The chemical problem at this site on the DUF1795 domain-containing protein was how to cover hydrophobic surface that lay interspersed with charge. Its strands and loops presented leucine, valine and aromatic side chains among arginines, lysines and a few acids, and a binder had to bury the former while leaving the latter with polar partners or water. The starting design was a minibinder of 71 residues in three helices.

Target: MKSSTRDHVVAATHFVLGPSNFIVLRLPENWDLRLGRTPMDIDYTVFVDGVRWAQAGQASALLVDAKARRAIELTVRTARESVSPPKLLDAKPGSCRIGGHDAAYAIGSANFGLLKTKHYAVLHIAYRCEETQRSVDLRFMHKGPPEMLEGLLTSVERSRCH

Starting binder: GRREHLERLDEILDEAVERVSDVVRKAGYDIDDVEFFLRSRVVDDAGEDEDVVEEVMTEEAEWIIEYLRRQ

Predicted starting complex, target first:
């Protein structure tokens, strides 16, 4: 029973063209993903294995852990060339893999908000996929402890990039 | 001006948080996690149009209430 997980498709849907996937995110079984309002800026797509993948765009979501009663904001950004990472305070870098690709991650903090800014823990993961010819950036943010975000790495490594 | 506009956006966000607060608390969730999600919709999705922000906040708050009542 240890590593029960399931996949969540992060995608934007075009009413004629259908979905364009950013990533198929693997999370522990008790996490639910709710995509935000569809989608921003999907400028380009590509087909790999019969699936349309977003080469340039952004999607955001709320991740809810019903067991721990915690929520995490996820943002996925893709770009054909590169995605500029956000600046993190006190960033601790590391490396991992995403769906077979070498990835870099950083755990740190950021201030976020309009007039009222708040301090958040951030896990940022970035990699390049040559099959889809895109760079992918994942940002997990929440008000809680950074170790909850670190705990996601094992499952997220098994996500499907393409 | 700009400051007054941002203050109105913050007010819309605060009202949305207030709307969900009892359900979030009764369900055992941390209201700060939910507030962060709602505030990020302005930056990432809705932009700074007050009518759009109010629409998005209403829709997201209603979804949160419905989701948590099913818990």
């Amino acid at each position: 029973m240890k590593s029960s997980t399931r996949d969540h498709v992060v995608a934007a849907t075009h009413f004629v063209l259908g979905p364009s996937n950013f990533i198929v995110l693997r999370l522990p079984e008790n996490w639910d993903l709710r995509l935000g309002r569809t989608p921003m800026d999907i400028d380009y797509t590509v087909f790999v294995d019969g699936v349309r993948w977003a080469q340039a765009g952004q999607a955001s979501a709320l991740l809810v852990d019903a067991k721990a009663r915690r929520a995490i904001e996820l943002t996925v950004r893709t770009a054909r060339e590169s995605v500029s990472p956000p600046k993190l305070l006190d960033a601790k870098p590391g490396s991992c893999r995403i769906g077979g690709h070498d990835a870099a991650y950083a755990i740190g903090s950021a201030n976020f908000g309009l007039l009222k800014t708040k301090h958040y823990a951030v896990l940022h993961i970035a990699y390049r996929c040559e099959e889809t010819q895109r760079s992918v950036d994942l940002r997990f943010m929440h008000k809680g402890p950074p170790e909850m975000l670190e705990g996601l790495l094992t499952s997220v490594e098994r996500s499907r990039c393409h | 001006g700009r400051r007054e506009h941002l203050e109105r956006l913050d007010e819309i966000l605060d009202e949305a948080v207030e709307r969900v607060s009892d359900v979030v608390r009764k369900a055992g969730y941390d209201i700060d996690d939910v507030e962060f999600f709602l505030r990020s919709r302005v930056v990432d999705d809705a932009g700074e149009d007050e009518d759009v922000v109010e629409e998005v906040m209403t829709e997201e708050a209603e979804w949160i209430i419905e989701y948590l009542r099913r818990q």

Every structure here was a computer model, and every effect on binding was predicted from such models rather than measured. Each step mutated the incumbent, the best binder up to that point.

The first step was D44N in helix 2, where the binder's Asp44 formed a salt bridge with target Arg139 but also lay near the like charge of target Glu73. With D44N, the binder ranked below the incumbent in predicted binding. The variant could not be placed reliably; perhaps losing the salt bridge cost more than easing the repulsion repaid.

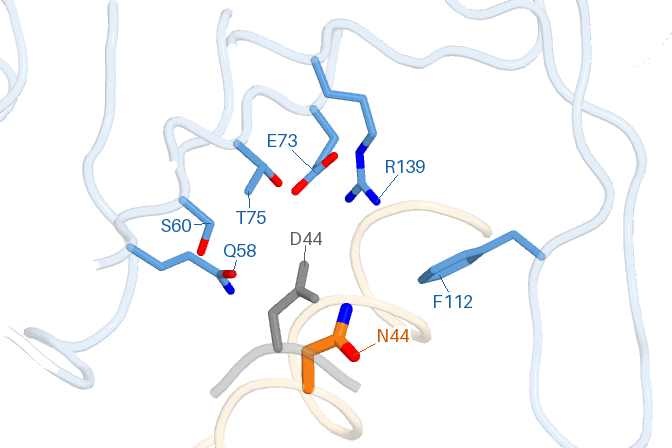
D44N laid onto the earlier pose near target Glu73 and Arg139, with the old side chain gray, the new one orange and target residues blue. In every panel, a dashed line is a polar contact in that particular model; only those that persist from model to model count as bonds in the text.

Step two, Q71R, changed the binder's C-terminal glutamine, which only grazed target Ala66 and Arg69. As a result, a great deal of predicted affinity was gained, and the variant became the incumbent. Arg71 held no consistent contact with the target, although binder Glu60 now rested against target Arg37. These contacts did not explain so large an effect.

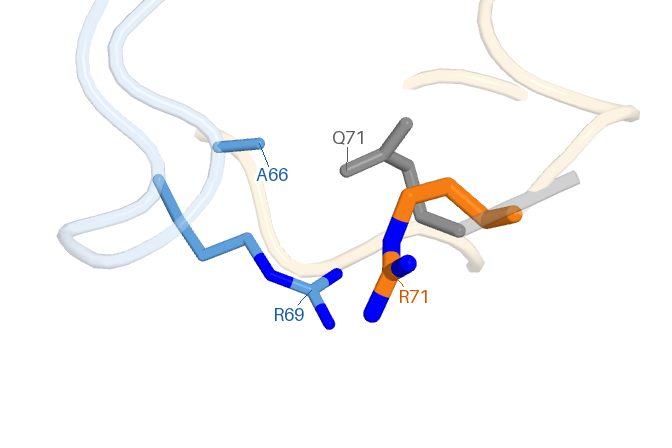
Q71R with target Ala66 and Arg69.

Step three combined D10K and Y67R. In helix 1, Asp10 hydrogen-bonded to the target backbone at Leu115 and Lys116; in helix 3, Tyr67 hydrogen-bonded to target Asp32 and lay against Arg34 and Val64. Relative to the incumbent, the pair greatly weakened the modelled association. No convincing bound arrangement emerged. Lysine cannot accept hydrogen bonds as aspartate does, and both mutations put positive charge near basic target residues, so either could have been responsible.

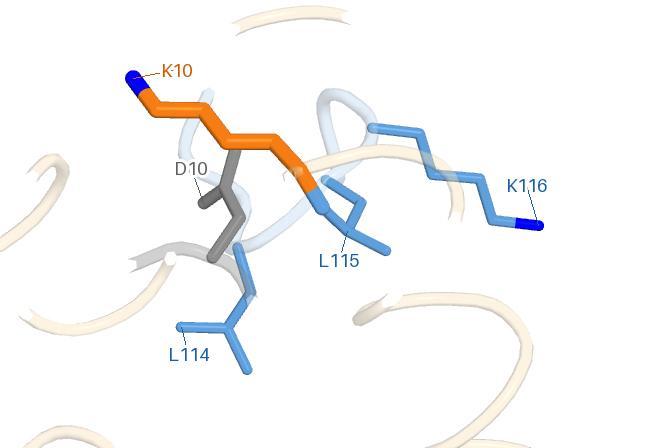
D10K beside target Leu114, Leu115 and Lys116.

Step four was F36L in helix 2, where the phenylalanine ring sat against target Glu73, Tyr120 and Met141. So mutated, the binder was predicted to bind far more strongly, and Leu36 was carried forward with Arg71. The leucine kept those partners and added target Phe112 and His142, while binder Phe37 picked up target Gly36. A smaller, branched side chain probably settled into this patch more comfortably than a rigid ring.

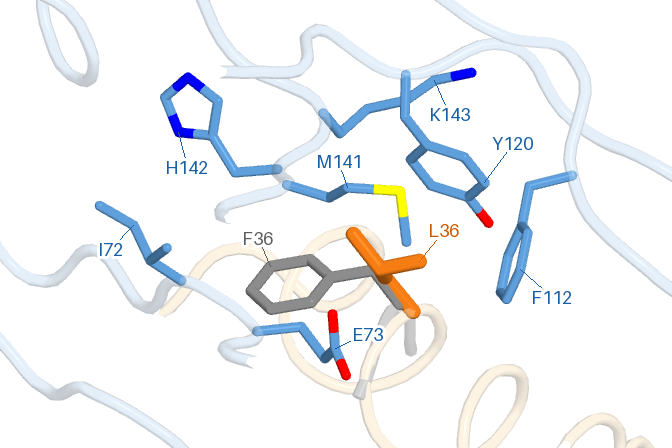
F36L among target Glu73, Phe112, Tyr120, Met141 and His142.

Step five paired L6F with F37D. Leu6 in helix 1 leaned on target Leu114 and Leu115, and Phe37 in helix 2 covered target Gly36, Ala61 and Leu62. The combination was computed to be highly unfavorable for binding, and its position on the target was uncertain. Forcing a carboxylate onto a nonpolar patch seemed the likelier cause, but neither mutation was tried alone.

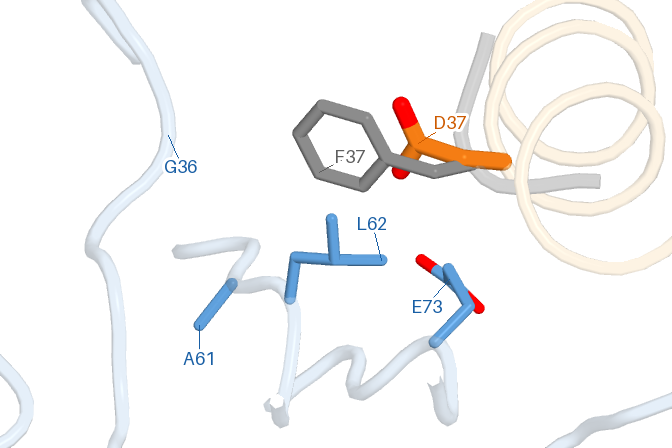
F37D with target Gly36, Ala61 and Leu62.

Step six introduced D10W and L36F, replacing the aspartate that held the target backbone at Leu115 and Lys116 and the leucine seated by target Met141 and His142. Together they sharply lowered predicted affinity. There was no dependable model of the complex. Losing the backbone hydrogen bonds and restoring the ring at position 36 could both have contributed, leaving the tryptophan's own effect unknown.

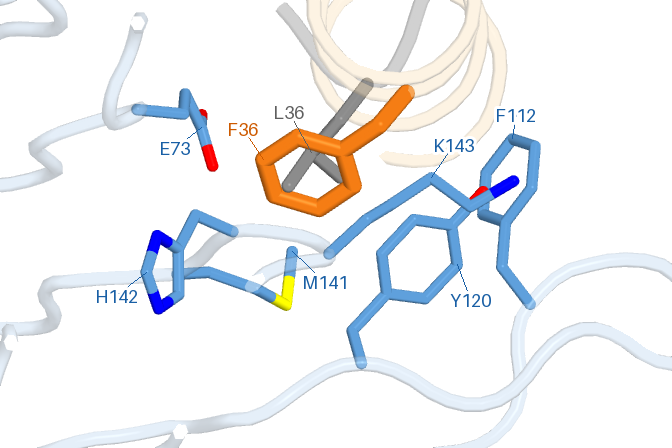
L36F against target Phe112, Tyr120, Met141 and His142.

Step seven made F37I and D44N in helix 2. Phe37 lay over target Gly36, Ala61 and Leu62, while Asp44 in this incumbent hydrogen-bonded to target Gln58. With both mutations, the design was expected to be a far poorer binder than the incumbent. It had no well-defined placement. D44N had already been unfavorable alone in the starting design, so this did not establish whether isoleucine could stand in for the ring.

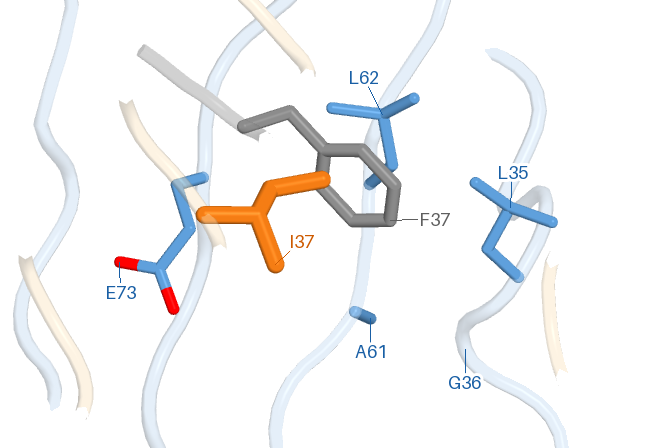
F37I near target Leu35, Gly36, Ala61 and Leu62.

In step eight, D30Y and D33Y exchanged two acids for tyrosines. Asp30, in a binder loop, scarcely reached target Arg69, whereas Asp33 in helix 2 formed a salt bridge with target Arg70 and a hydrogen bond to the backbone of Ala71. Much predicted affinity was lost as a result. The new contacts could not be assigned, but removing the polar interactions of Asp33 was the more plausible explanation.

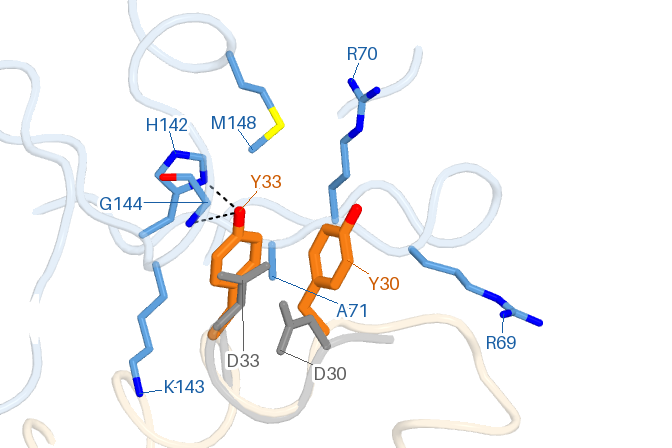
D30Y and D33Y with target Arg69, Arg70, Ala71 and Lys143.

Step nine combined G28E and D45F. Gly28, in the loop after helix 1, brushed target Arg69, and Asp45 in helix 2 touched target Pro39. The pair strengthened the modelled association relative to the incumbent, and both mutations were kept. Phe45 extended across target Arg37, Thr38 and Pro39, while Glu28 still made little contact with Arg69. Aromatic rings pack well against proline and the aliphatic part of arginine, which suggested a role for Phe45 without isolating it.

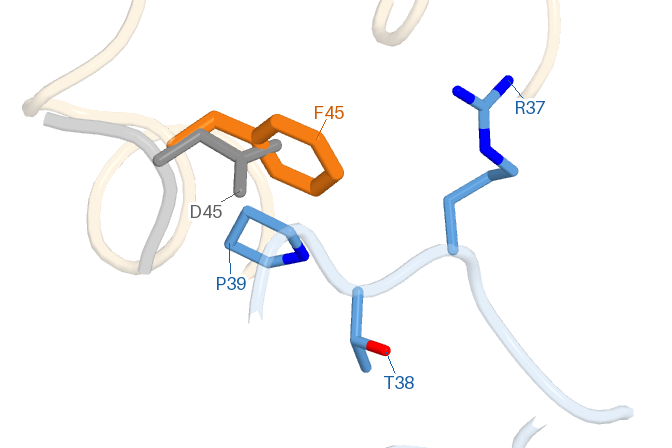
D45F beside target Arg37, Thr38 and Pro39.

Step ten, E35R, reversed the charge of a helix 2 glutamate that lay against target Lys118 and formed a salt bridge with it. The mutated binder was expected to bind much less strongly. Arg35 hardly met the lysine, and binder Arg39 lost both its packing there and its hydrogen bond to the backbone of target Lys116. A new contact between binder Arg71 and target Ala66 evidently did not compensate. Glu35 may have supplied the countercharge that let Arg39 sit beside a lysine.

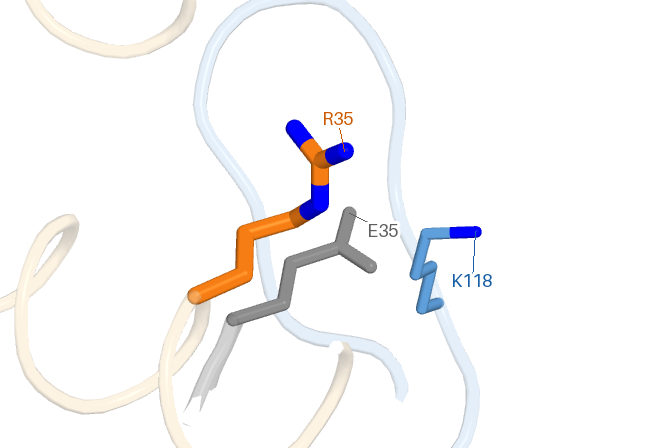
E35R next to target Lys118.

Step eleven was A46S, at a loop alanine in only glancing contact with target Leu114. The mutation was predicted to be roughly neutral for binding and was not retained. Serine was just as peripheral, so its hydroxyl presumably had little to gain or disturb.

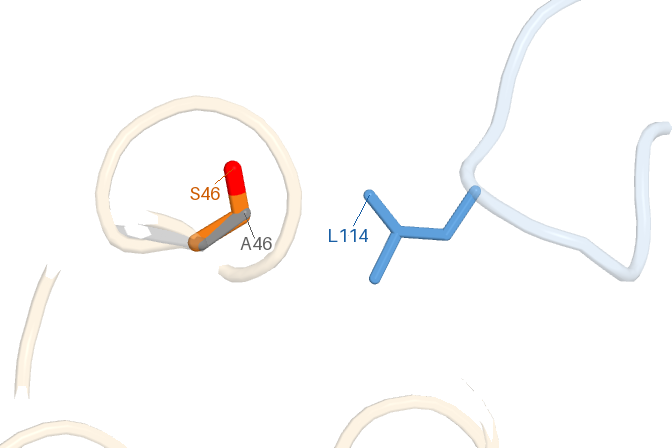
A46S near target Leu114.

Step twelve brought Y29F and D44E. The binder's loop residue Tyr29 rested on target Val64, Arg69 and Arg70, while Asp44 now touched target Pro39 and hydrogen-bonded to Gln58 and Ser60. The effect was a steep fall in computed affinity, with no trustworthy geometry for the complex. Both mutations were chemically conservative, yet the missing hydroxyl, the extra methylene or their combination apparently mattered.

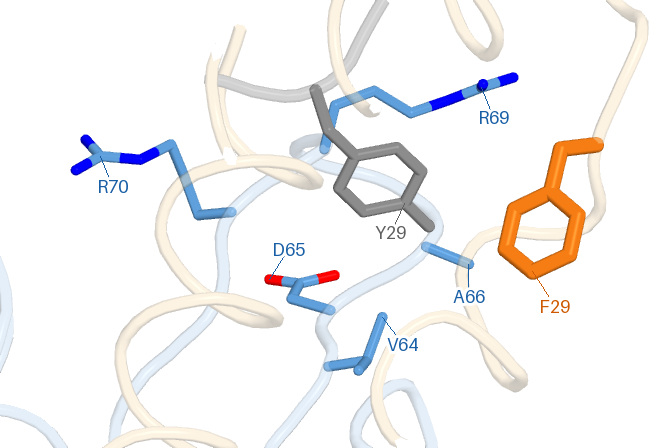
Y29F laid onto the earlier pose, with target Val64, Arg69 and Arg70.

Step thirteen was R39M in helix 2. Arg39 lay along target Phe112, Gly113, Lys118 and Tyr120, hydrogen-bonding to Tyr120 and the backbone of Lys116. With R39M, the design ranked below the incumbent as a predicted binder. Methionine kept only the packing against Phe112 and Gly113. Binder Asp10 also lost its hydrogen bond to target Lys116, and binder Arg41 its salt bridge to target Glu73, though Tyr67 gained packing on target Asp32. The arginine's reach and hydrogen bonds seemed to outweigh its repulsion from Lys118.

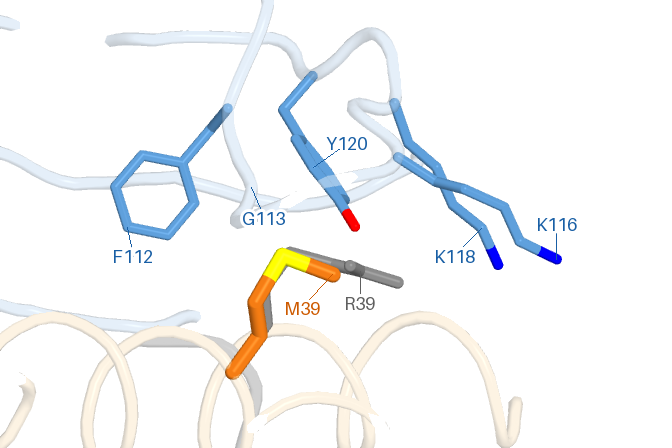
R39M among target Phe112, Gly113, Lys116, Lys118 and Tyr120.

Step fourteen, E28R, changed the loop glutamate at the fringe of target Arg69. Predicted affinity was neither appreciably gained nor lost, and Glu28 stayed. Arg28 brought a like charge close to Arg69 without an evident penalty. Charge here therefore seemed unimportant, which fitted the idea that Phe45 had mattered more in step nine.

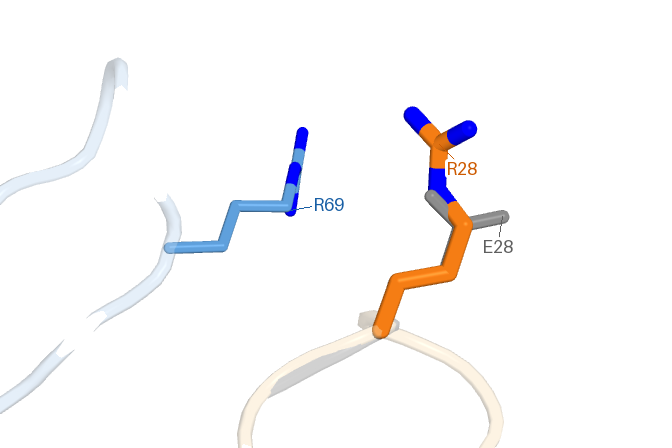
E28R beside target Arg69.

Step fifteen joined D10E to F45H, altering the aspartate bonded to the target backbone at Leu115 and Lys116 and the ring spanning target Arg37 to Pro39. Compared with the incumbent, the modelled association was greatly weakened. The variant did not settle convincingly on the target. A longer acid might have misaligned the hydrogen bonds, or the more polar histidine might have packed poorly; the two effects could not be separated.

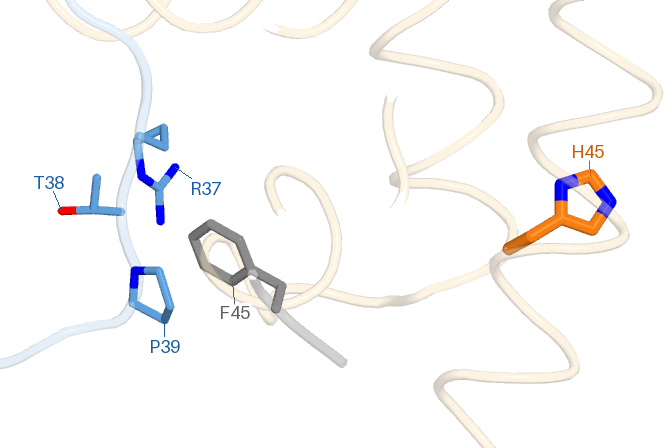
F45H laid onto the earlier pose, with target Arg37, Thr38 and Pro39.

Step sixteen made L36F alone, at the leucine contacting target Glu73, Phe112, Tyr120, Met141 and His142. This binder was predicted to bind far less strongly. Phenylalanine retained every partner except His142, and binder Glu28 gained packing against target Arg69. The result mirrored step four in a different background. Only leucine reached His142 in both comparisons, suggesting that shape mattered more here than hydrophobic bulk.

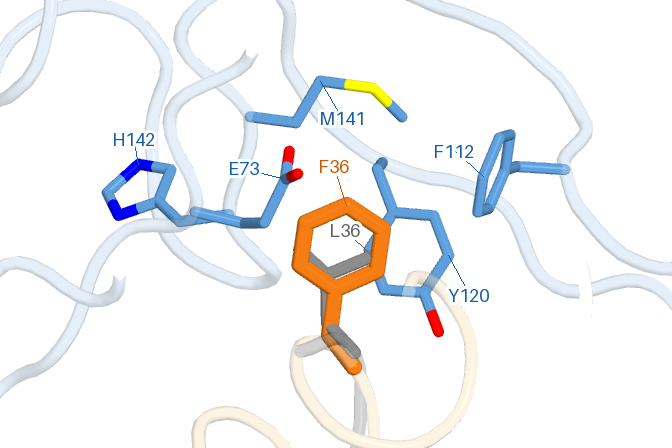
L36F among target Glu73, Phe112, Tyr120, Met141 and His142.

Step seventeen was L6Y, at the helix 1 leucine lying against target Leu114 and Leu115. It was computed to be about neutral for binding, so Leu6 remained. Tyrosine met the same leucines, implying room for a ring. That pointed further toward F37D as the trouble in step five, although the ring at position 6 had then been phenylalanine.

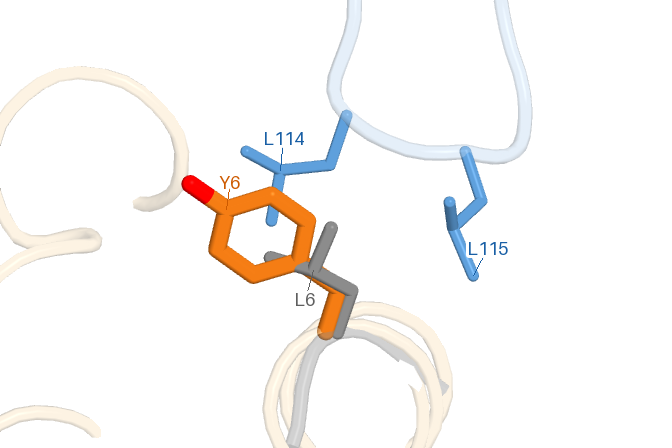
L6Y with target Leu114 and Leu115.

Step eighteen, R71E, reversed the charge of the terminal arginine, which only skimmed target Arg69. It left predicted affinity essentially unchanged, and Arg71 was retained. Glu71 lightly brushed target Ala66, and binder Ser40 gained a hydrogen bond to target Arg139. Since an acid served about as well as a base, positive charge was an unlikely explanation for the gain in step two.

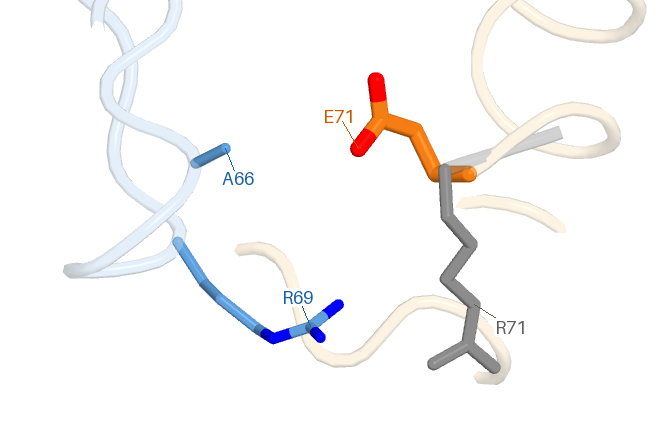
R71E near target Ala66 and Arg69.

The best design overall was the incumbent from step nine, which carried G28E, F36L, D45F and Q71R. It ranked far above the start in predicted binding, and its interface was modelled with confidence.

Final binder: GRREHLERLDEILDEAVERVSDVVRKAEYDIDDVELFLRSRVVDFAGEDEDVVEEVMTEEAEWIIEYLRRR

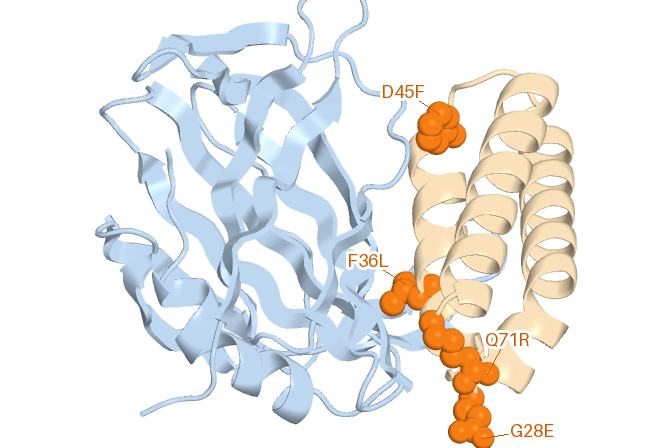
The whole final complex, with the target pale blue, the binder pale orange and the side chains that differ from the start as orange spheres.

The predictions favored an interface built around the binder's helix 2. The clearest preference was for leucine over phenylalanine at position 36, facing target Phe112, Tyr120, Met141 and His142. Single mutations also supported glutamate at 35 to pair with target Lys118, arginine at 39 to hydrogen-bond to target Tyr120 and the Lys116 backbone, and aspartate over asparagine at 44. Paired mutations suggested, less firmly, phenylalanine at 37 over target Ala61 and Leu62, and at 45 over target Arg37 to Pro39.

Around that center, the favored models kept binder Asp10 on the backbone of the target's Leu115 loop, Asp33 at target Arg70, and Tyr29 and Tyr67 by target Val64, though none of these was changed alone. The predictions argued against adding bulk at 36, reversing the charge at 35 or stripping the polar head from 39, and more tentatively against a charge at 37 or longer acids at 10 and 44. Binder positions 6, 28, 46 and 71 each tolerated an alternative side chain and looked the safest places to vary.